Engineer: The target is a Flavobacteriaceae 2Fe-2S iron-sulfur cluster-binding protein, possibly just one domain of it: MKKITIGESSFEFKKGTSMSDLYDFDTVIPFQCLKGRCGRCLVKTNYGDLGEITSKEKKLLKRLGFSIEEHRLLCQCTLEENSEVLPVLI

The starting binder is a nanobody: QVKLEESGGGLVQAGGSLRLSCAASGRISLIFFVGWFRQTPGKERELVAAIAWYSPRTHYADSVKGRFTISRDNAKSTVYLQMNSLKPEDTAVYYCAAYDDRSGDIYWGPGTQVTVSS

Structure prediction before any mutation:
């Protein structure tokens, strides 16, 4: 099991679990499209491994001006290692 | 649609301060966040600061952290950028932009020039 920490809350999933599964949990992340299109799941990464950035994720982050070195769209992530993220604009 | 109008740009000496304003009108309920971007000739626009429309959360580029402050006055539908400790490299055209996450549209203001002399 790997841990994802979002602000003050933590959740455990198997390695490789899609972070879109967090939609069904009480988190501060206002998931909407789950497809990397709306940007509501924008987070800043503190540490961990959230899998490879997708091309559509990269395109939206660049379009909105957020660096891909520090930011992800959580719905496009997979939990590969214990990780921590922080909400950005919610 | 959303209409944005910037004001407050100008010429200032290094170390000085300016305050930019971005007045929003029209369908402002569409706005998810407002960002200030800047652009110098020959370079891509870069995000400087952003503020959520419906929460107090803010974001800053590393190059401006501690010097710039973004804020919002809900009653006036206006976003501000307070720029302190200005440097010549802050010289740019500054644009405000409003992002509608439902449509994916970005509404841009016409821009305001900020020039910081050394």
């Amino acid at each position: 099991m790997k841990k994802i920490t979002i602000g003050e809350s933590s959740f455990e999933f198997k390695k490789g679990t899609s972070m879109s599964d967090l939609y069904d949990f009480d988190t501060v992340i206002p998931f909407q499209c789950l497809k990397g299109r709306c940007g509501r799941c924008l987070v800043k990464t503190n540490y961990g491994d959230l899998g490879e950035i997708t091309s559509k994720e990269k395109k939206l982050l660049k379009r909105l001006g957020f660096s891909i070195e520090e930011h992800r769209l959580l719905c496009q992530c997979t939990l590969e290692e214990n990780s921590e993220v922080l909400p950005v604009l919610i | 649609q959303v209409k944005l109008e910037e004001s407050g740009g100008g010429l200032v000496q290094a170390g000085g301060s300016l305050r930019l304003s971005c007045a929003a009108s029209g369908r402002i309920s569409l706005i998810f966040f407002v960002g200030w971007f800047r652009q110098t000739p020959g370079k891509e626009r870069e995000l400087v600061a952003a503020i959520a429309w419906y929460s107090p959360r803010t974001h800053y580029a590393d190059s401006v952290k501690g010097r710039f402050t973004i804020s919002r006055d809900n009653a006036k539908s206006t976003v501000y950028l307070q720029m302190n400790s200005l440097k010549p490299e802050d010289t740019a055209v500054y644009y405000c932009a409003a992002y509608d996450d439902r449509s994916g549209d970005i509404y841009w203001g016409p821009g305001t020039q900020v020039t910081v002399s050394s």

Where do they meet?

Analyst: Everything here, structures and outcomes alike, comes from prediction and not from measurement. Numbering runs sequentially along each chain, with no antibody scheme. The binder's F33, F37, L47, A50, A52 and H59 cover a largely hydrophobic patch formed by the target's L64, G65, F66, V88 and L89. CDR2 reaches the target's C-terminal I90, while CDR3 meets its loop around C38 and R40 and the helix carrying R63 and L64.

Engineer: The first step is D101S/I106L, in CDR3. Is that variant a poorer binder than the start?

Analyst: No, it is predicted to bind better, and becomes the running best. D101 forms a salt bridge with the target's R40; serine hydrogen-bonds to R40 instead and adds a backbone hydrogen bond to the target's Q32. Residue 106 shifts from the target's R63 to L64, a natural hydrophobic partner. Either mutation could be responsible.

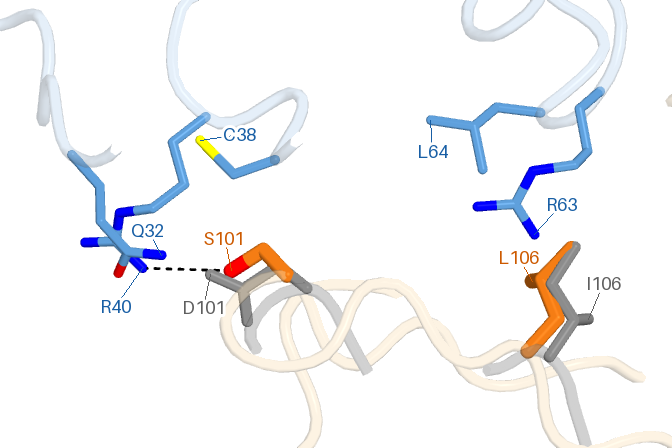
D101S/I106L near the target's Q32, R40, R63 and L64, with old side chains gray, new ones orange and target residues blue. Dashes in these pictures mark polar contacts in a single prediction; the text follows the consensus of the predictions, so the two can differ.

Engineer: Which way does R57Y/S101D/R102P shift affinity?

Analyst: Sharply downward, in the prediction. In CDR2, R57 hydrogen-bonds to the target's I90 backbone; tyrosine gives that up for contact with its K44 and a hydrogen bond to H71. D101 regains the salt bridge but loses the bond to the target's Q32, which residue 102 only grazes in either form. Neighboring contacts rearrange too, so the cause is unresolved.

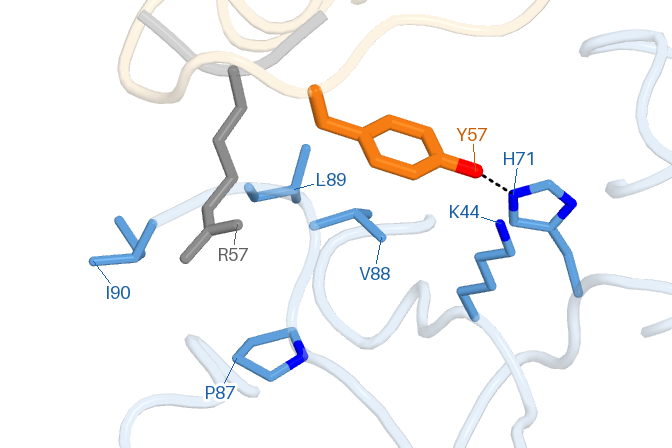
R57Y beside the target's K44, H71 and P87 through I90.

Engineer: How is binding affected by Y99L?

Analyst: Very negatively, by prediction: no reliable complex emerges. This CDR3 tyrosine hydrogen-bonds to the target's C38 backbone and rests against C38 and L64. Leucine lacks both ring and hydroxyl, so it probably cannot bridge the target's loop and helix.

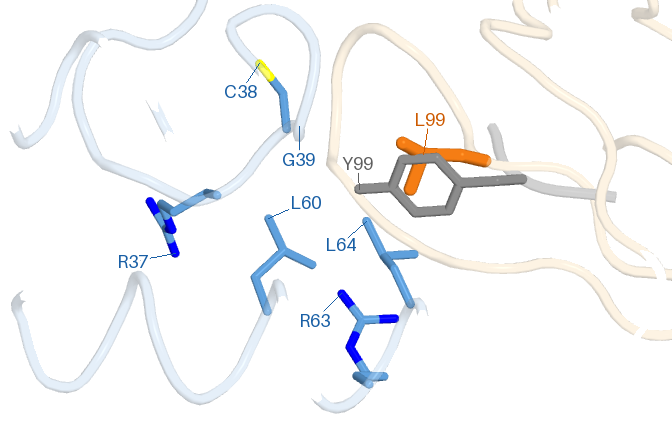
Y99L near the target's C38, L60 and L64.

Engineer: Tighter or looser after F33W/Y99L?

Analyst: Far looser is the expectation, with no dependable placement. F33, in CDR1, sits among the target's L64, F66 and L89. Tryptophan might crowd them, but Y99L is this damaging alone, so all we learn is that F33W doesn't rescue it.

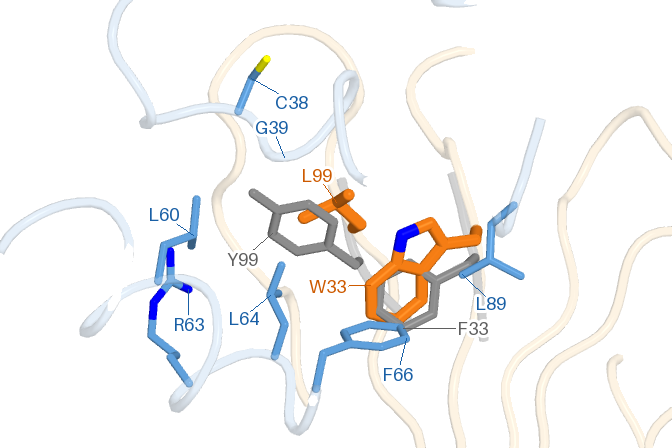
F33W/Y99L with the target's C38, L64, F66 and L89.

Engineer: Should I prioritize S55T when choosing binders to make?

Analyst: No particular reason; predicted binding is about unchanged, so serine stays. Both side chains offer a CDR2 hydroxyl to the target's I90 backbone. Threonine also leans against I90, but the binder's R57 stops doing so, which may make an even trade.

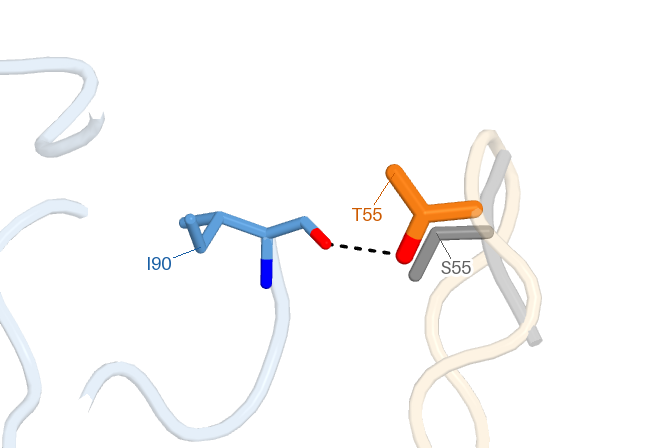
S55T next to the target's I90.

Engineer: Quick check on A52Y/L106M: gain, loss, or wash?

Analyst: A large predicted loss, without a credible bound arrangement. A52, in CDR2, lies against the target's L89, where a tyrosine may not fit. Methionine also replaces the leucine touching the target's L64 with something more flexible, so the blame can't be assigned.

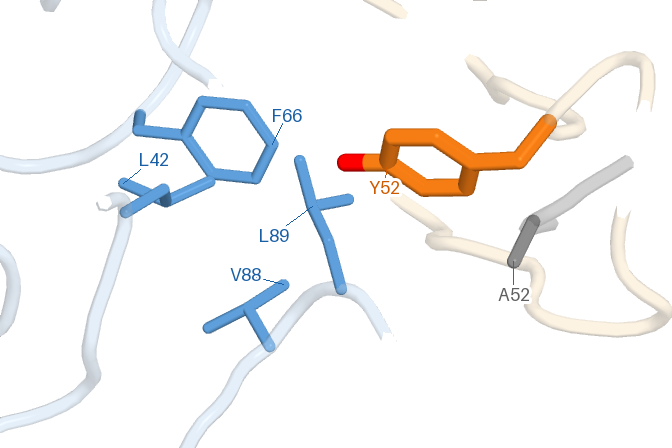
A52Y near the target's L42, F66, V88 and L89.

Engineer: Is R57Y/Y99R/L106S a poorer binder than the running best?

Analyst: Yes, predicted to be much poorer, and its position is uncertain. The mutations replace residues touching the target's I90, C38 and L64. Putting a charge at 99 and a small polar group at 106 plausibly leaves L64 poorly covered, though none is isolated.

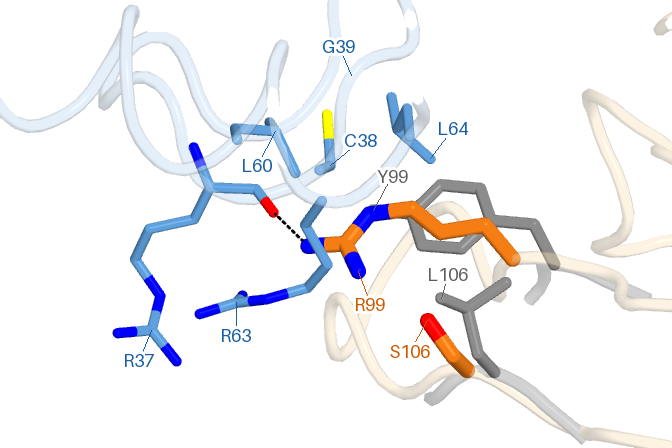
Y99R/L106S near the target's C38, R63 and L64.

Engineer: Predict the direction of affinity for S101N.

Analyst: Steeply downward; the modelled complex no longer holds together convincingly. S101 hydrogen-bonds to the target's R40 and, through its backbone, to Q32. Asparagine is polar too, but its larger amide may not suit that geometry. Size can't be the whole explanation, since the similarly sized aspartate does dock.

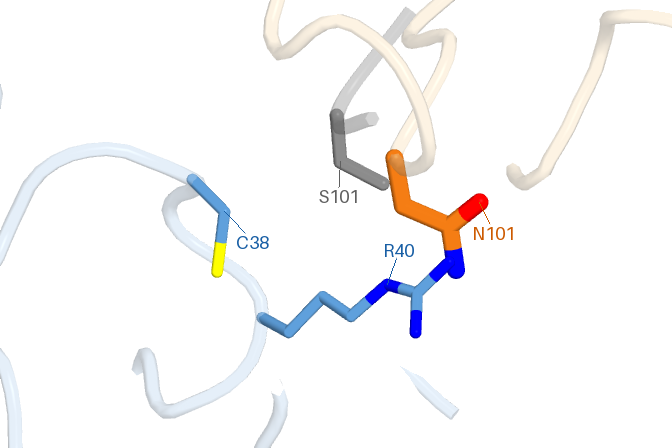
S101N beside the target's C38 and R40.

Engineer: What does G104Y do to binding?

Analyst: It improves predicted binding, giving a new running best. The CDR3 glycine offers only a backbone hydrogen bond to the target's R63. Tyrosine keeps it and lays a ring against the target's R37 and C38. That added surface apparently outweighs the binder's L106 losing touch with L64.

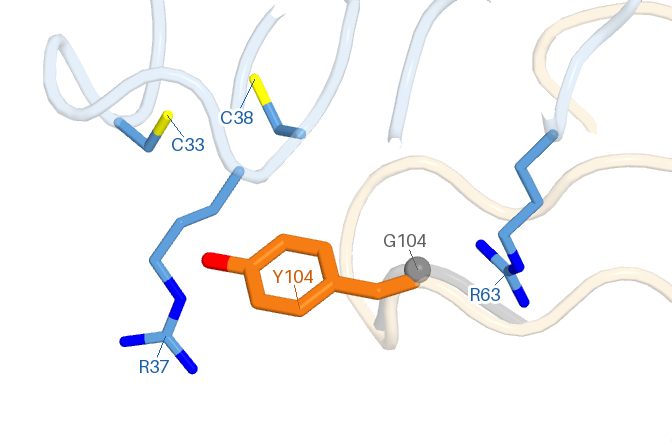
G104Y with the target's C33, R37, C38 and R63.

Engineer: Tighter or looser with I51L?

Analyst: Neither, really, in the prediction, and it isn't kept. This CDR2 isoleucine only brushes the target's L89, and leucine makes no lasting contact. The binder's F32 picks up L89, without evident benefit.

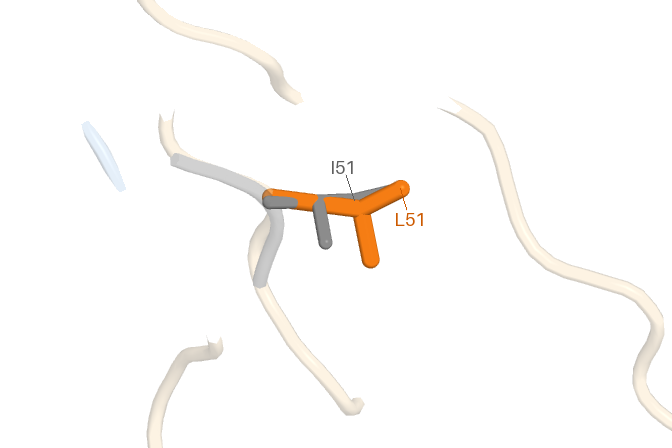
I51L, with no target residue close enough to draw.

Engineer: Does L30I deserve priority?

Analyst: Not especially; computed binding is about the same, so the running best stands. Neither side chain at this CDR1 position consistently reaches the target.

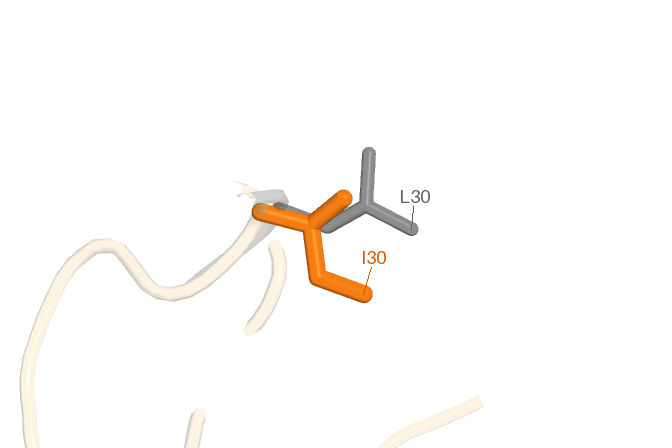
L30I, with no target residue near enough to show.

Engineer: Gain, loss, or wash for L30I/Y54R/R57S?

Analyst: A predicted gain, and all three enter the running best. The long R57 stretches across the target's P87 to I90, whereas serine concentrates on L89, touching it and hydrogen-bonding to its backbone. The binder's A50 also meets L89, and L106 reaches the target's R63 and L64. Residues 30 and 54 make no regular contact before or after. R57S is the likeliest contributor, but an indirect effect of the others remains possible.

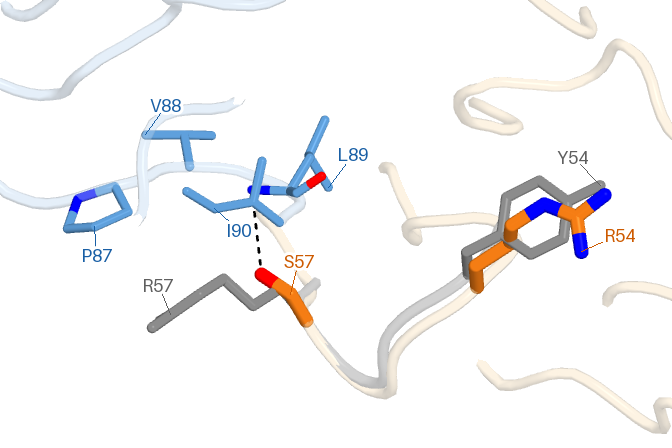
R57S/Y54R near the target's P87, V88, L89 and I90.

Engineer: Would F33S/Y104R/L106E bind more poorly than the running best?

Analyst: Yes, far more poorly by prediction, with no trustworthy docking. F33 and L106 both cover the target's L64, and Y104 lies on its R37 and C38. Polar replacements probably strip that cover, and R104 could be repelled by R37. Their separate costs are unknown.

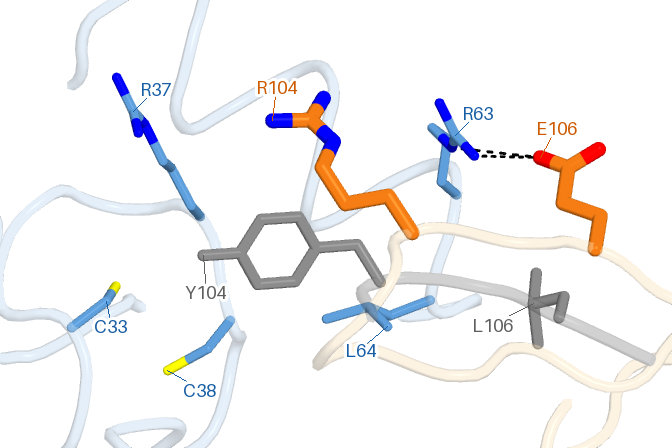
Y104R/L106E near the target's R37, C38, R63 and L64.

Engineer: Where does F32L/A52S/R102K send affinity?

Analyst: A long way down, as modelled. F32, in CDR1, rests on the target's R40, which leucine scarcely reaches. S52 still touches the target's L89, and K102 loses a faint contact with its Q32. The binder's S101 also lets go of R40, so weakened hold on that arginine is a plausible cause.

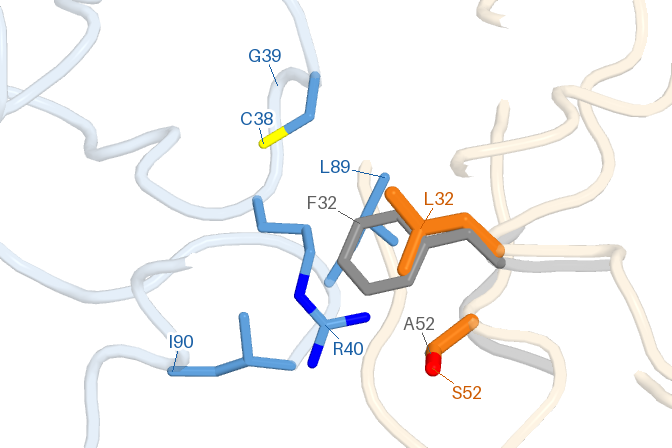
F32L/A52S with the target's C38, R40 and L89.

Engineer: How does F32I/S55E/R102S affect binding?

Analyst: The predicted effect is strongly negative. I32 still meets the target's R40, but E55 touches its I90 without serine's hydrogen bond, and S102 is out of contact. The binder's S57 and S101 also lose their bonds to the target's L89 and Q32. Glutamate normally cannot donate a hydrogen bond, which may contribute.

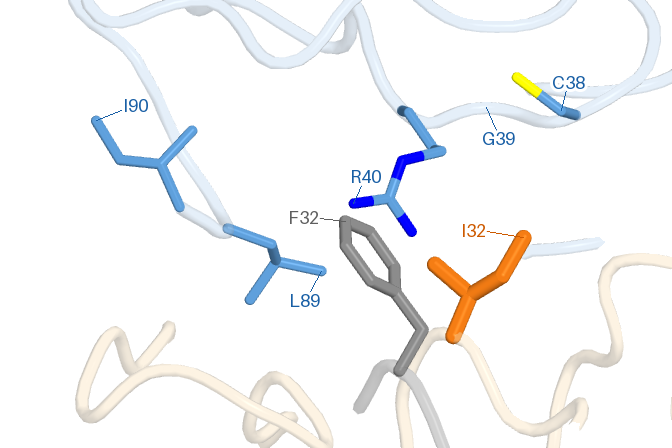
F32I near the target's R40, L89 and I90.

Engineer: Tighter or looser after L106W?

Analyst: Much looser, the prediction says. Leucine touches the target's R63 and L64; tryptophan keeps only L64. Meanwhile the binder's F33 loses the target's F66, and F37 loses L64. The bulky ring seems to pry its neighbors off the hydrophobic patch.

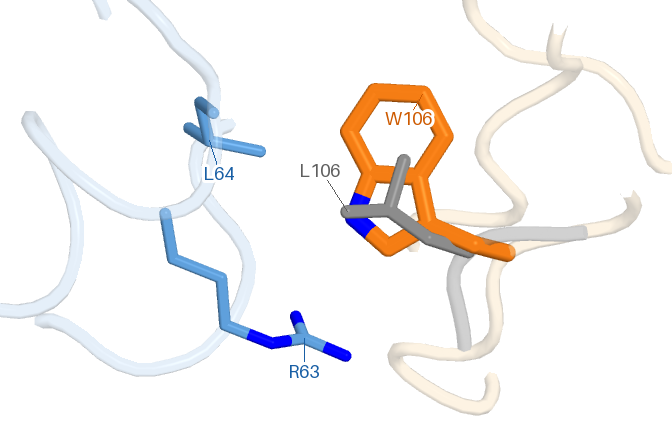
L106W against the target's R63 and L64.

Engineer: Should F32L/Y99F be a priority?

Analyst: No, deprioritize it; predicted binding falls heavily. L32 stays on the target's R40. F99 retains the target's C38 and L64 and adds L60, but has no hydroxyl for the C38 backbone. The binder's F33 and S101 also lose the target's F66 and Q32. The hydroxyl probably matters, though F32L clouds the comparison.

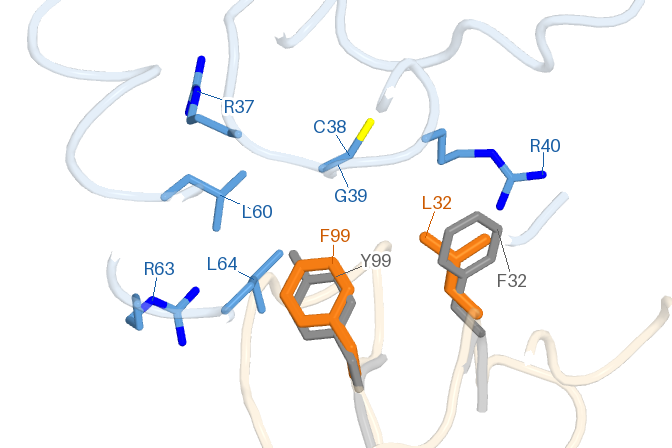
F32L/Y99F with the target's C38, R40, L60 and L64.

Engineer: And S101D/Y104G: gain, loss, or wash?

Analyst: A predicted loss. Both positions return to their starting residues. D101 recovers its salt bridge to the target's R40 but drops the Q32 bond. G104 keeps its backbone bond to the target's R63 while abandoning R37 and C38, and the binder's L106 leaves R63. This agrees with the earlier benefit of Y104.

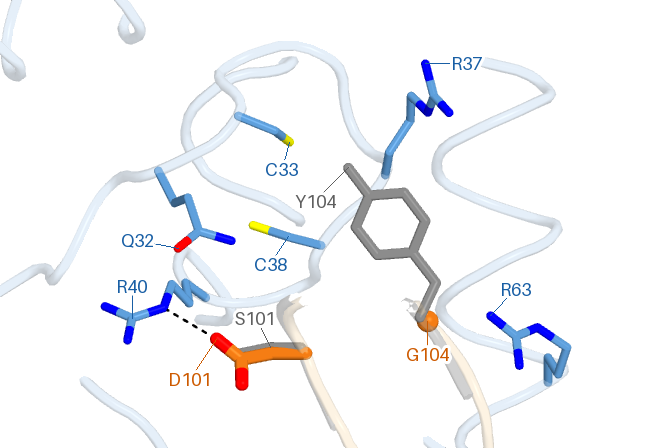
S101D/Y104G near the target's Q32, R37, C38, R40 and R63.

Engineer: Is F33L/S101I a poorer binder than the running best?

Analyst: Yes, much poorer by prediction, with no settled binding mode. Leucine offers the target's L64, F66 and L89 less surface than phenylalanine, and isoleucine lacks serine's hydroxyl for the target's R40. Either could be enough.

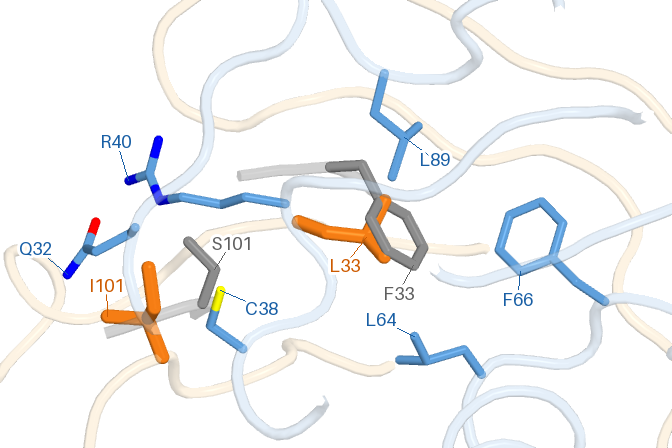
F33L/S101I with the target's Q32, R40, L64, F66 and L89.

Engineer: Which design comes out best overall?

Analyst: The one carrying L30I/Y54R/R57S/D101S/G104Y/I106L, predicted to bind far better than the start, with a confidently modelled interface: QVKLEESGGGLVQAGGSLRLSCAASGRISIIFFVGWFRQTPGKERELVAAIAWRSPSTHYADSVKGRFTISRDNAKSTVYLQMNSLKPEDTAVYYCAAYDSRSYDLYWGPGTQVTVSS

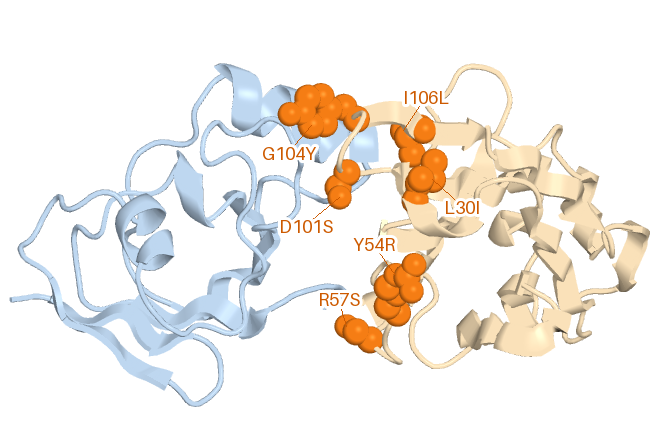
The whole final complex, target pale blue and binder pale orange, with side chains that differ from the start as orange spheres.

Engineer: So what does this target want from a binder?

Analyst: The predictions favor hydrophobic cover on the target's L64, F66 and L89, edged with hydrogen bonds. In the binder, F33 and a medium-sized L106 supply that cover, helped by F37, L47, A50 and A52. Around the target's R37 to R40 loop, they favor tyrosine at 99 for its ring and hydroxyl, serine at 101, and tyrosine at 104. Small hydroxyl-bearing residues at 55 and 57 suit the target's C-terminal backbone. The support for F32, F33, A52 and S57 is less direct, because they change only in combinations.

The predictions argue against leucine at 99, asparagine at 101 and tryptophan at 106, and more tentatively against bulk at 52 or polar residues over the hydrophobic patch. A salt bridge from 101 to the target's R40 shows no advantage, and conservative swaps at 30 and 51 matter little. The binder's D62 and K65 remain near like charges, the target's E70 and K44, and changing them is untested.